# Design review: a helical minibinder against a phosphotyrosine protein phosphatase I domain

The chemical problem at this site was to cover small, scattered nonpolar surfaces without stranding the polar groups between them. Valine, alanine and proline side chains formed one patch, prolines and a tyrosine formed another, and acids, lysines and glutamines bordered them. The target was a bacterial phosphotyrosine protein phosphatase I domain-containing protein, and the binder had 94 residues. All structures and changes in binding were computed, not measured.

Target sequence: MKVLFVCKANVGRSQVAQVRFEQLSNHESYCAGIGVAEQVAQRPSSKLKDIPNLRAVEYVKTKLGVDLSERDRRQLTPGMIDDMDLAIIIHDKAEWPDYLKEDGKVVFWDIPDTPGMDDEAAGKLWDQVQLRVKELVQEIG

Starting binder: NKELTEEEKEEDEELDQYFEIMRDYAELVLQEIEKSKDIDEIIKKVFKAKNVFSNFFKNVSKNFKNLEKIEEFKEEMKEKFLKKIEIYLKKKLQ

Modelled complex:
């Protein structure tokens, strides 16, 4: 299967999800962000290492043994979803663009973003992302 | 012409990465415009996109030296949007 993990900025929830999914399965996975272009427009940055105070890189290195610092971010497009068997949207439905609608392919995971949280609280949210990925892998085989 | 230094090559590669993100955004906006049936909705999407690109060009022009490369991309984006808007207006005014 081809699985796309999507969050807002493509720096935390979707990156953690993709890495864990790759560790637990032989299925293909990808990631993207709903608002990447808007953030790049405000502050040009494409690699995770260029984003200040990026706690997800340290989390993944510590918890999963993977270095995400050189990973790129991508702006979500409808074409990316068309190419996938499953698209997991890990972002508040109130902020979904018009082309995203829940259906058999497009699935919502209600796991909030980490701004305003201390490192321990943020880590617990990303632990929740890992758990949902494990459940997904068990479901799809 | 002049060979690029290693620093200039890295800067151009970084700009190319940003341009690809902004190209994806442009295609997204153009697809939304094409699917829209309401002119007010289209105006809103175009205005939002204009603001996003304006911010992008302001920030890359401040932080990067290769202004010719940035201007070429700016013209690429202008041409892409103008073509789509022209096609849309011809359809709606028939």
């Amino acid at each position: 299967m081809k699985v796309l993990f999507v969050c807002k900025a493509n720096v935390g929830r979707s990156q953690v999800a993709q890495v864990r999914f790759e560790q637990l399965s032989n299925h293909e996975s990808y990631c993207a962000g709903i608002g990447v272009a808007e953030q790049v427009a405000q502050r040009p940055s494409s690699k995770l290492k260029d984003i200040p105070n990026l706690r997800a890189v340290e989390y993944v290195k510590t918890k999963l043994g993977v270095d995400l610092s050189e990973r790129d971010r991508r702006q979500l497009t409808p074409g990316m979803i068309d190419d996938m068997d499953l698209a997991i949207i890990i972002h508040d439905k109130a902020e979904w663009p018009d082309y995203l609608k829940e259906d058999g392919k497009v699935v919502f995971w209600d796991i909030p973003d980490t701004p305003g949280m201390d490192d321990e609280a943020a880590g617990k949210l990303w632990d929740q992302v890992q758990l949902r990925v494990k459940e997904l892998v068990q479901e799809i085989g | 012409n002049k060979e690029l230094t290693e620093e200039e090559k890295e800067e151009d590669e970084e700009l190319d990465q940003y341009f690809e993100i902004m190209r994806d955004y442009a295609e997204l906006v153009l697809q939304e415009i094409e699917k829209s049936k309401d002119i007010d909705e289209i105006i809103k999407k175009v205005f939002k996109a204009k603001n996003v690109f304006s911010n992008f060009f302001k920030n890359v022009s401040k932080n990067f030296k290769n202004l010719e490369k940035i201007e070429e991309f700016k013209e690429e984006m202008k041409e892409k949007f103008l073509k789509k808007i022209e096609i849309y207006l011809k359809k709606k005014l028939q």

Target residues are marked as such throughout, and all others are the binder's. At the start, helix 1 lay across target V36, A37 and V40 and reached target P78 and Y99, while helix 2 ran along the target from E38 to P44. Each candidate was made from the template, meaning the best design at that point.

## I21T, Y25I, E32L and F64S

In helix 1, I21 rested on target V36, A37 and V40, Y25 lay against target A37, and E32 grazed target Y99. F64, in helix 3, had no lasting contact. Together the replacements were a large predicted loss for binding and were dropped. The candidate could not be placed reliably on the target. Shrinking I21 and Y25 may have removed too much nonpolar surface, although no replacement was isolated.

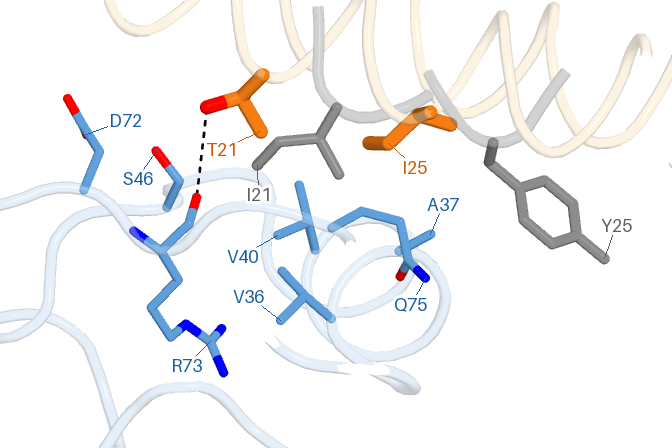
I21T and Y25I near target V36, A37, V40 and Q75, with old side chains in gray, new ones in orange and target residues in blue. Here and below, any dashes link polar atoms that lie close in one sampled model; the description keeps to bonds found in a majority of the models.

## N66L

N66 sat in helix 3, clear of the target. Relative to the template, N66L did not appreciably alter the predicted association. Leucine found no partner either, which probably explained the result, and asparagine stayed.

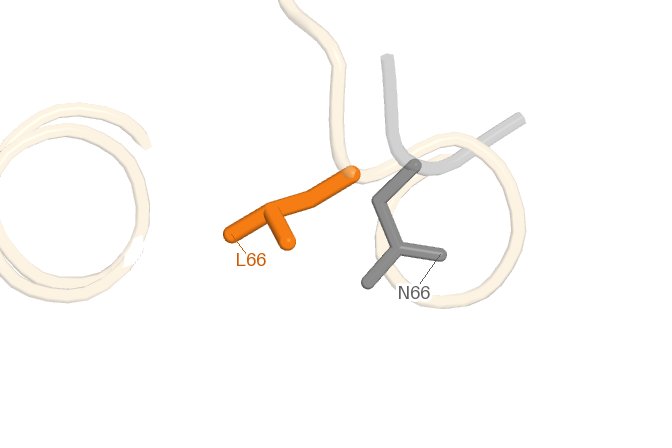
N66L, with no target residue near enough to draw.

## Y25D, E32Q, F56R and N63Q

Y25 covered target A37, E32 brushed target Y99, and F56 in helix 2 covered target V40 and A41. Loop residue N63 had no stable partner. This candidate was predicted to bind far less strongly than the template and was discarded.

The modelled binder adopted a different pose, with D25 forming salt bridges to target R20 and K134, and R56 close to the like charge of target R20. Exchanging aromatic rings for charges probably made the original nonpolar patch costly to bury.

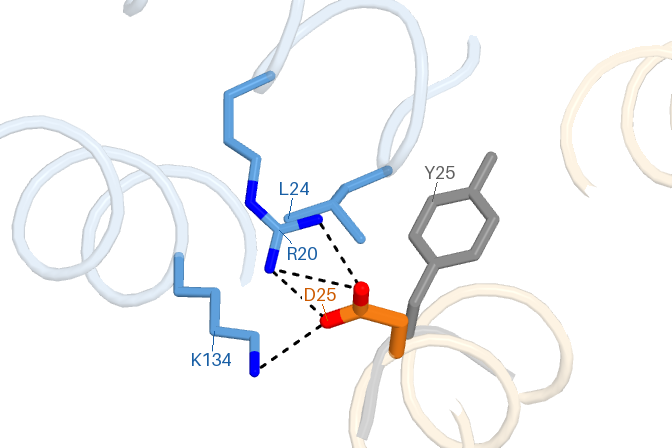
Y25D with target R20, L24 and K134, the template laid onto the candidate's pose.

## F64K

F64 made no persistent contact from its place in helix 3. The prediction was that F64K strengthened binding, and this candidate became the template.

Lysine did not engage the target either. Elsewhere, Q31 settled against target P78, E14 was no longer close to the like charge of target D50, and Y18 lost a hydrogen bond to the backbone of target P44. Direct contacts did not explain the gain, which may have come from a small shift of the helices.

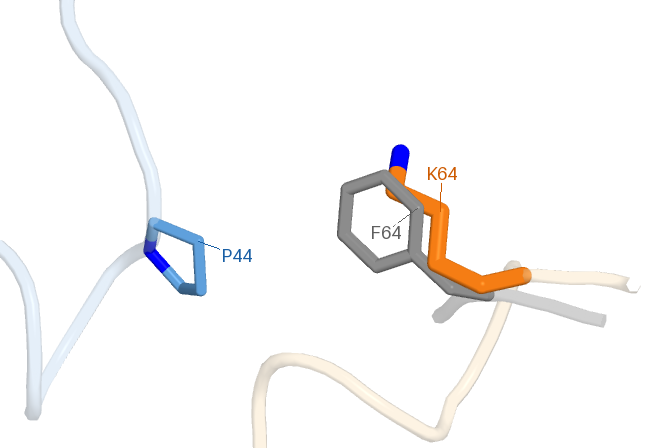
F64K with target P44.

## Y18A and L28S

Both positions lay in helix 1, Y18 against target P44, S45 and S46, and L28 against target P78 and Y99. The pair amounted to an upgrade to predicted binding and was carried forward.

A18 only skimmed target V40 and P44, while S28 hydrogen-bonded to target Y99 and the backbone of target L76. M22 gained contact with target V40 and A41, and Y25 with target Q75. Smaller side chains may have let the middle of the helix seat more closely, but the share of each replacement was unknown.

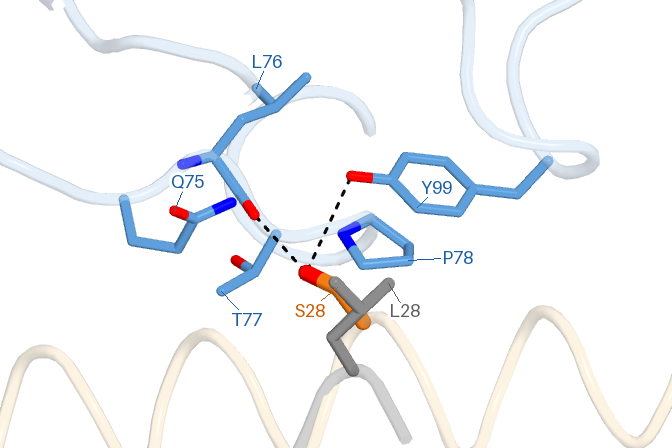
L28S among target Q75, L76, T77, P78 and Y99.

## Q17R, Q31S, N55E and N59A

In helix 1, Q17 grazed target S46 and D72, and Q31 lay on target P78 and Y99. In helix 2, N55 brushed target A41 and Q42, while N59 hydrogen-bonded to their backbone and touched target P44. Following these replacements, predicted binding was essentially unaltered, so the template stood.

R17 formed a salt bridge with target D72 but also approached positively charged target K47. S31 and E55 made only light contact, and A59 kept target P44 without the hydrogen bonds. Gains and losses may have cancelled.

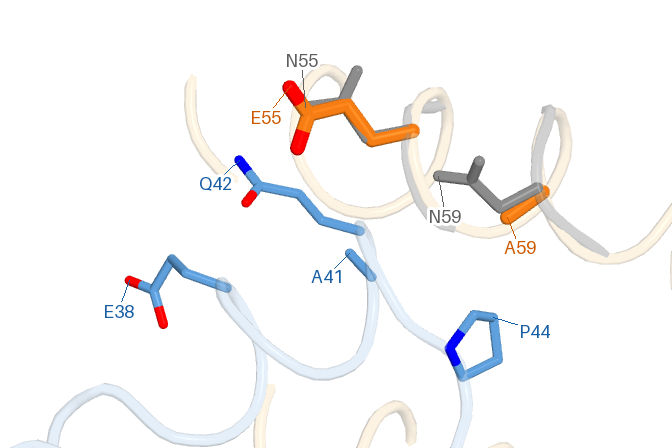
N59A and N55E beside target E38, A41, Q42 and P44.

## E41K

E41, in helix 2, sat near another acid, target D98. Reversing its charge was predicted to be binding-neutral and was not kept. K41 scarcely reached target D98. Elsewhere E10 gained a salt bridge to target K49, while M22 lost some packing and S28 lost its hydrogen bond to target Y99. The original repulsion was perhaps weak, as is common between charges exposed to water.

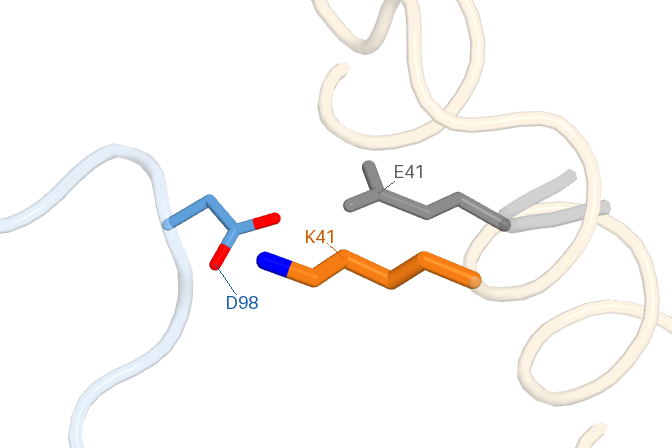
E41K and target D98.

## Q17N, A18V, E32R and N59P

Q17 and A18 touched the target lightly. E32 lay against target P97 and hydrogen-bonded to the backbone of target D98, and N59 bonded to the backbone of target A41 and Q42. Relative to the template, the replacements greatly weakened the predicted association, and none was retained.

Several new contacts looked favorable: N17 hydrogen-bonded to target D72, V18 met target V40, P44 and S45, and R32 formed a salt bridge with target D98. However, positions 32 and 59 both lost their bonds to the target backbone. Proline, which lacks a backbone NH, may also have disturbed the end of helix 2.

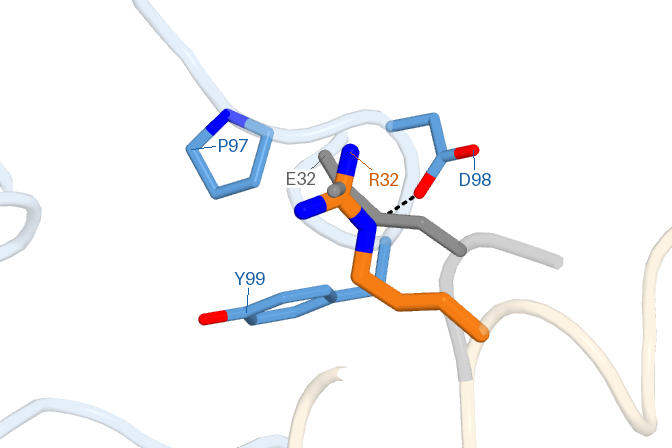
E32R beside target P97, D98 and Y99.

## D12K

D12, in helix 1, had no regular partner on the target. The D12K candidate was expected to bind about as strongly as the template, which stayed in place. Lysine also remained out of contact, suggesting that charge mattered little here.

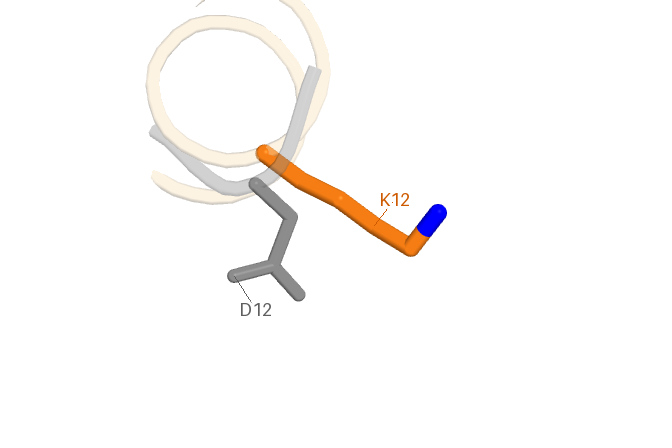
D12K, with no target residue within drawing distance.

## N55I

From helix 2, N55 just reached target A41 and Q42. The computed outcome was that N55I left binding about unchanged, so the candidate was set aside. Isoleucine made fuller contact with both residues, but V52 came away from target E38. One nonpolar contact may simply have been traded for another.

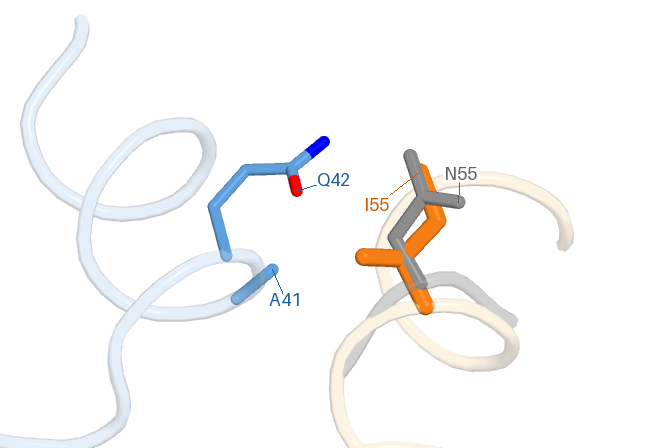
N55I beside target A41 and Q42.

## M22L, K35L, N55I and S61K

In helix 1, M22 covered target A37, V40 and A41, and K35 grazed target D98. N55 lightly met target A41 and Q42, and loop residue S61 had no partner. The combination was a predicted upgrade to binding and became the template.

L22 kept only target V40, L35 lay against target D98 and Y99, I55 rested on target A41 and Q42, and K61 stayed free. Leucine at 35 plausibly extended nonpolar cover around the target tyrosine. Because N55I alone had been neutral, the gain presumably needed at least one of the other replacements.

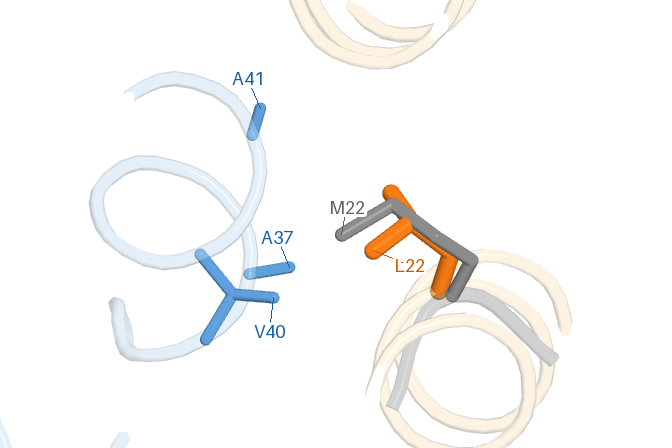
M22L with target A37, V40 and A41.

## E32K

E32 lay along target P97, D98 and Y99, hydrogen-bonding to the backbone of target D98 despite their like charges. Following E32K, predicted binding was reduced, and glutamate was retained.

K32 touched only target Y99, and both S28 and Q31 lost their hold on that ring. Lysine cannot accept a hydrogen bond through its charged side chain as glutamate can. The backbone bond and the fit around it were probably worth more than relief from repulsion.

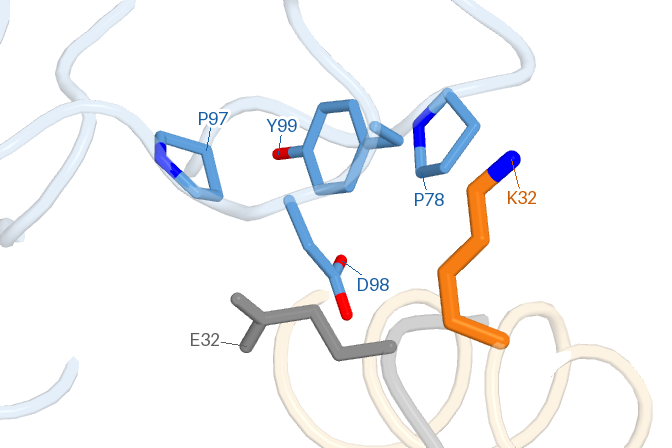
E32K among target P78, P97, D98 and Y99.

## Y25K

Y25 spanned target A37 and Q75 from helix 1. Y25K was a large loss for predicted binding and was rejected. No dependable bound arrangement emerged, so there were no new contacts to read. This single replacement suggested that a flexible, charged chain could not stand in for a broad, neutral ring, consistent with the earlier candidates containing Y25I and Y25D.

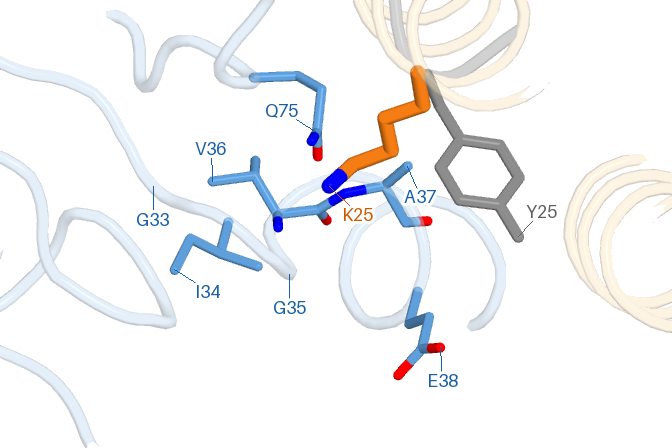
Y25K laid onto the template's pose, near target V36, A37, E38 and Q75.

## E14D, V52W, F56A and N59S

E14, in helix 1, touched target K47. Along helix 2, V52 met target E38, F56 covered target V40, A41 and P44, and N59 bonded to the backbone of target A41 and Q42. The candidate was modelled as binding far less strongly than the template and went no further.

D14 lost target K47, A56 reached only target A41, and S59 lost the bond to target Q42. W52 lay on target E38 and Q42, but probably could not compensate for the space vacated by the phenyl ring.

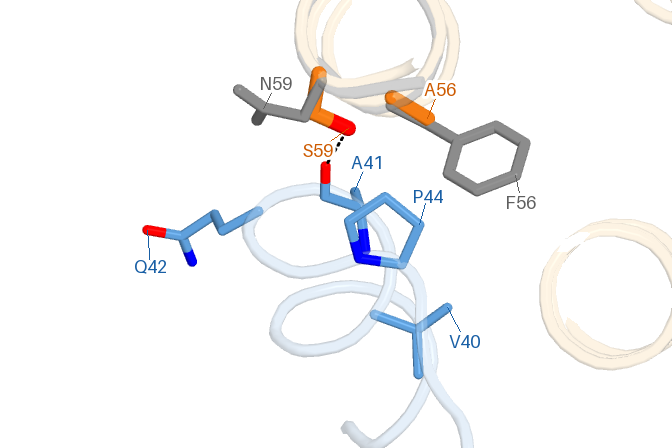
N59S and F56A with target V40, A41, Q42 and P44.

## L15V, I21T, Y25M and F56Y

L15, in helix 1, brushed target P44, and I21 contacted target V36, A37, V40 and S46. Y25 lay on target A37 and Q75, and F56 on target V40, A41 and P44. The prediction was that these replacements weakened binding, and the template was kept.

V15 fell out of contact, T21 retained all but target S46, M25 kept both of the tyrosine's partners, and Y56 lost target V40. Bringing hydroxyl groups to the nonpolar patch at 21 and 56 may have carried a desolvation cost, though the individual effects were not separated.

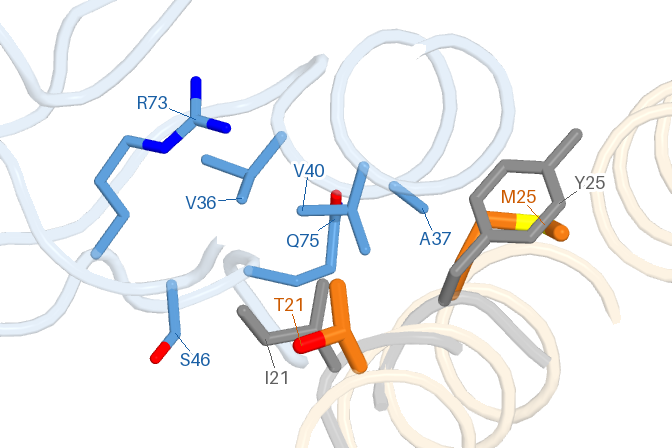
I21T and Y25M near target V36, A37, V40, S46 and Q75.

## E14Y, L22W, Y25K and E27W

Along helix 1, E14 met target K47, L22 met target V40, Y25 covered target A37 and Q75, and E27 skimmed target P78. The set was a severe downgrade to predicted binding and was abandoned. The binder had no trustworthy placement. Y25K had done the same alone, so little could be learned about the added aromatic residues.

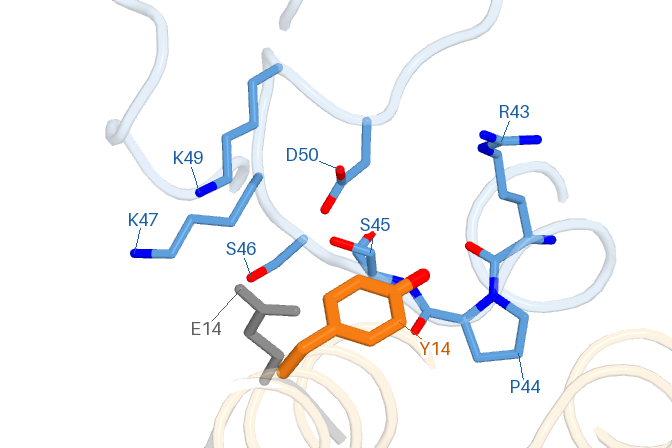
E14Y laid onto the template's pose, near target P44, S45, S46, K47, K49 and D50.

## K48R and F56W

In helix 2, K48 made glancing contact with target E38, and F56 sat over target V40, A41 and P44. Following the pair, modelled binding was reduced, and neither was adopted.

R48 remained marginal. W56 hydrogen-bonded to the backbone of target A37 and kept target P44, but left target V40 and A41. I21 also lost target V40. The larger ring seemed the likelier cause, perhaps by displacing neighboring packing, although it was not tested alone.

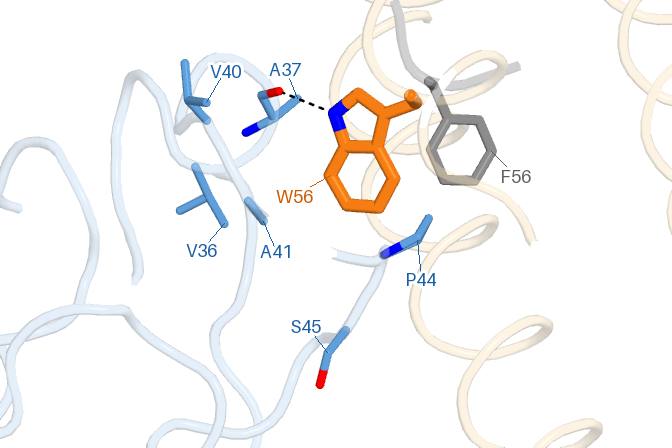
F56W among target V36, A37, V40, A41, P44 and S45.

## D24N and S28A

In helix 1, D24 rested on target Q75 and T77, while S28 touched and hydrogen-bonded to target Y99. The pair was binding-neutral in the prediction, leaving the template unchanged. N24 kept the same partners, and A28 still touched target Y99 without the bond. Small size at 28 may therefore have mattered more than the hydroxyl group.

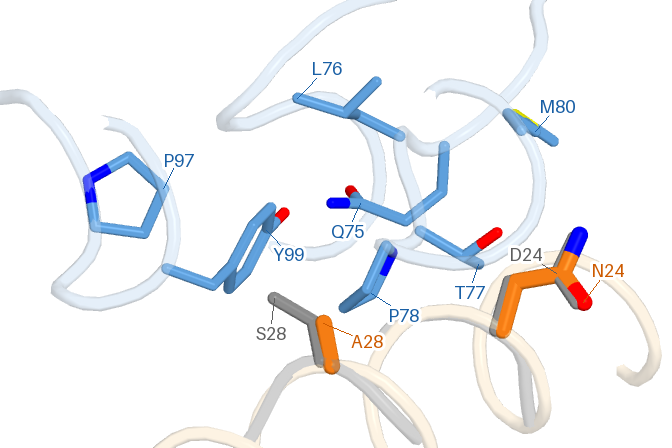
D24N and S28A near target Q75, T77, P78 and Y99.

## The resulting design

The best design overall carried Y18A, M22L, L28S, K35L, N55I, S61K and F64K. It was predicted to bind far more strongly than the starting binder, and its interface was modelled with confidence.

Final binder: NKELTEEEKEEDEELDQAFEILRDYAESVLQEIELSKDIDEIIKKVFKAKNVFSIFFKNVKKNKKNLEKIEEFKEEMKEKFLKKIEIYLKKKLQ

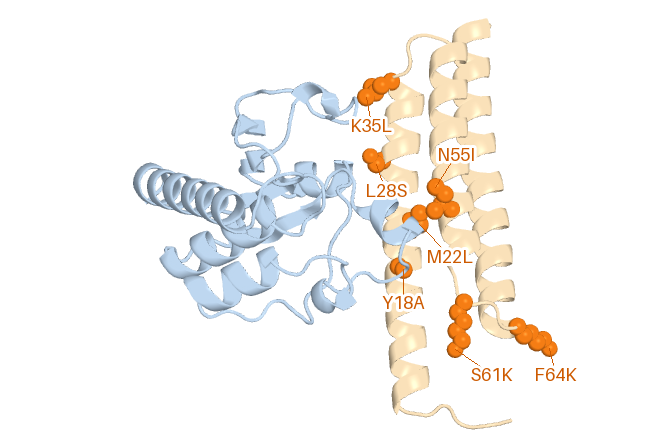
The whole final complex, with the target in pale blue, the binder in pale orange and side chains that differ from the start as orange spheres.

## What the predictions favored

The predictions favored well-fitted, uncharged side chains over target V36, A37, V40, A41 and P44. I21, L22, Y25 and F56 supplied that cover, with Y25 supported most directly. V52 and I55 flanked it, and the amide of N59 bonded to the target backbone, although alanine there was tolerated in one combination.

Around target P97, D98 and Y99, the preferred arrangement had a small residue at 28, glutamate at 32 for its backbone hydrogen bond, and leucine at 35. Alanine suited position 18, beside target P44. The evidence for 18, 22, 28 and 35 came only from combined replacements. Lysine was favored over phenylalanine at 64 without touching the target.

The predictions argued against charge at 25 and lysine at 32. Less directly, they disfavored threonine at 21, proline at 59, and smaller, larger or more polar substitutes for F56. New salt bridges were a poor guide to improvement, and keeping the nonpolar cover and the backbone bond from E32 was a better one.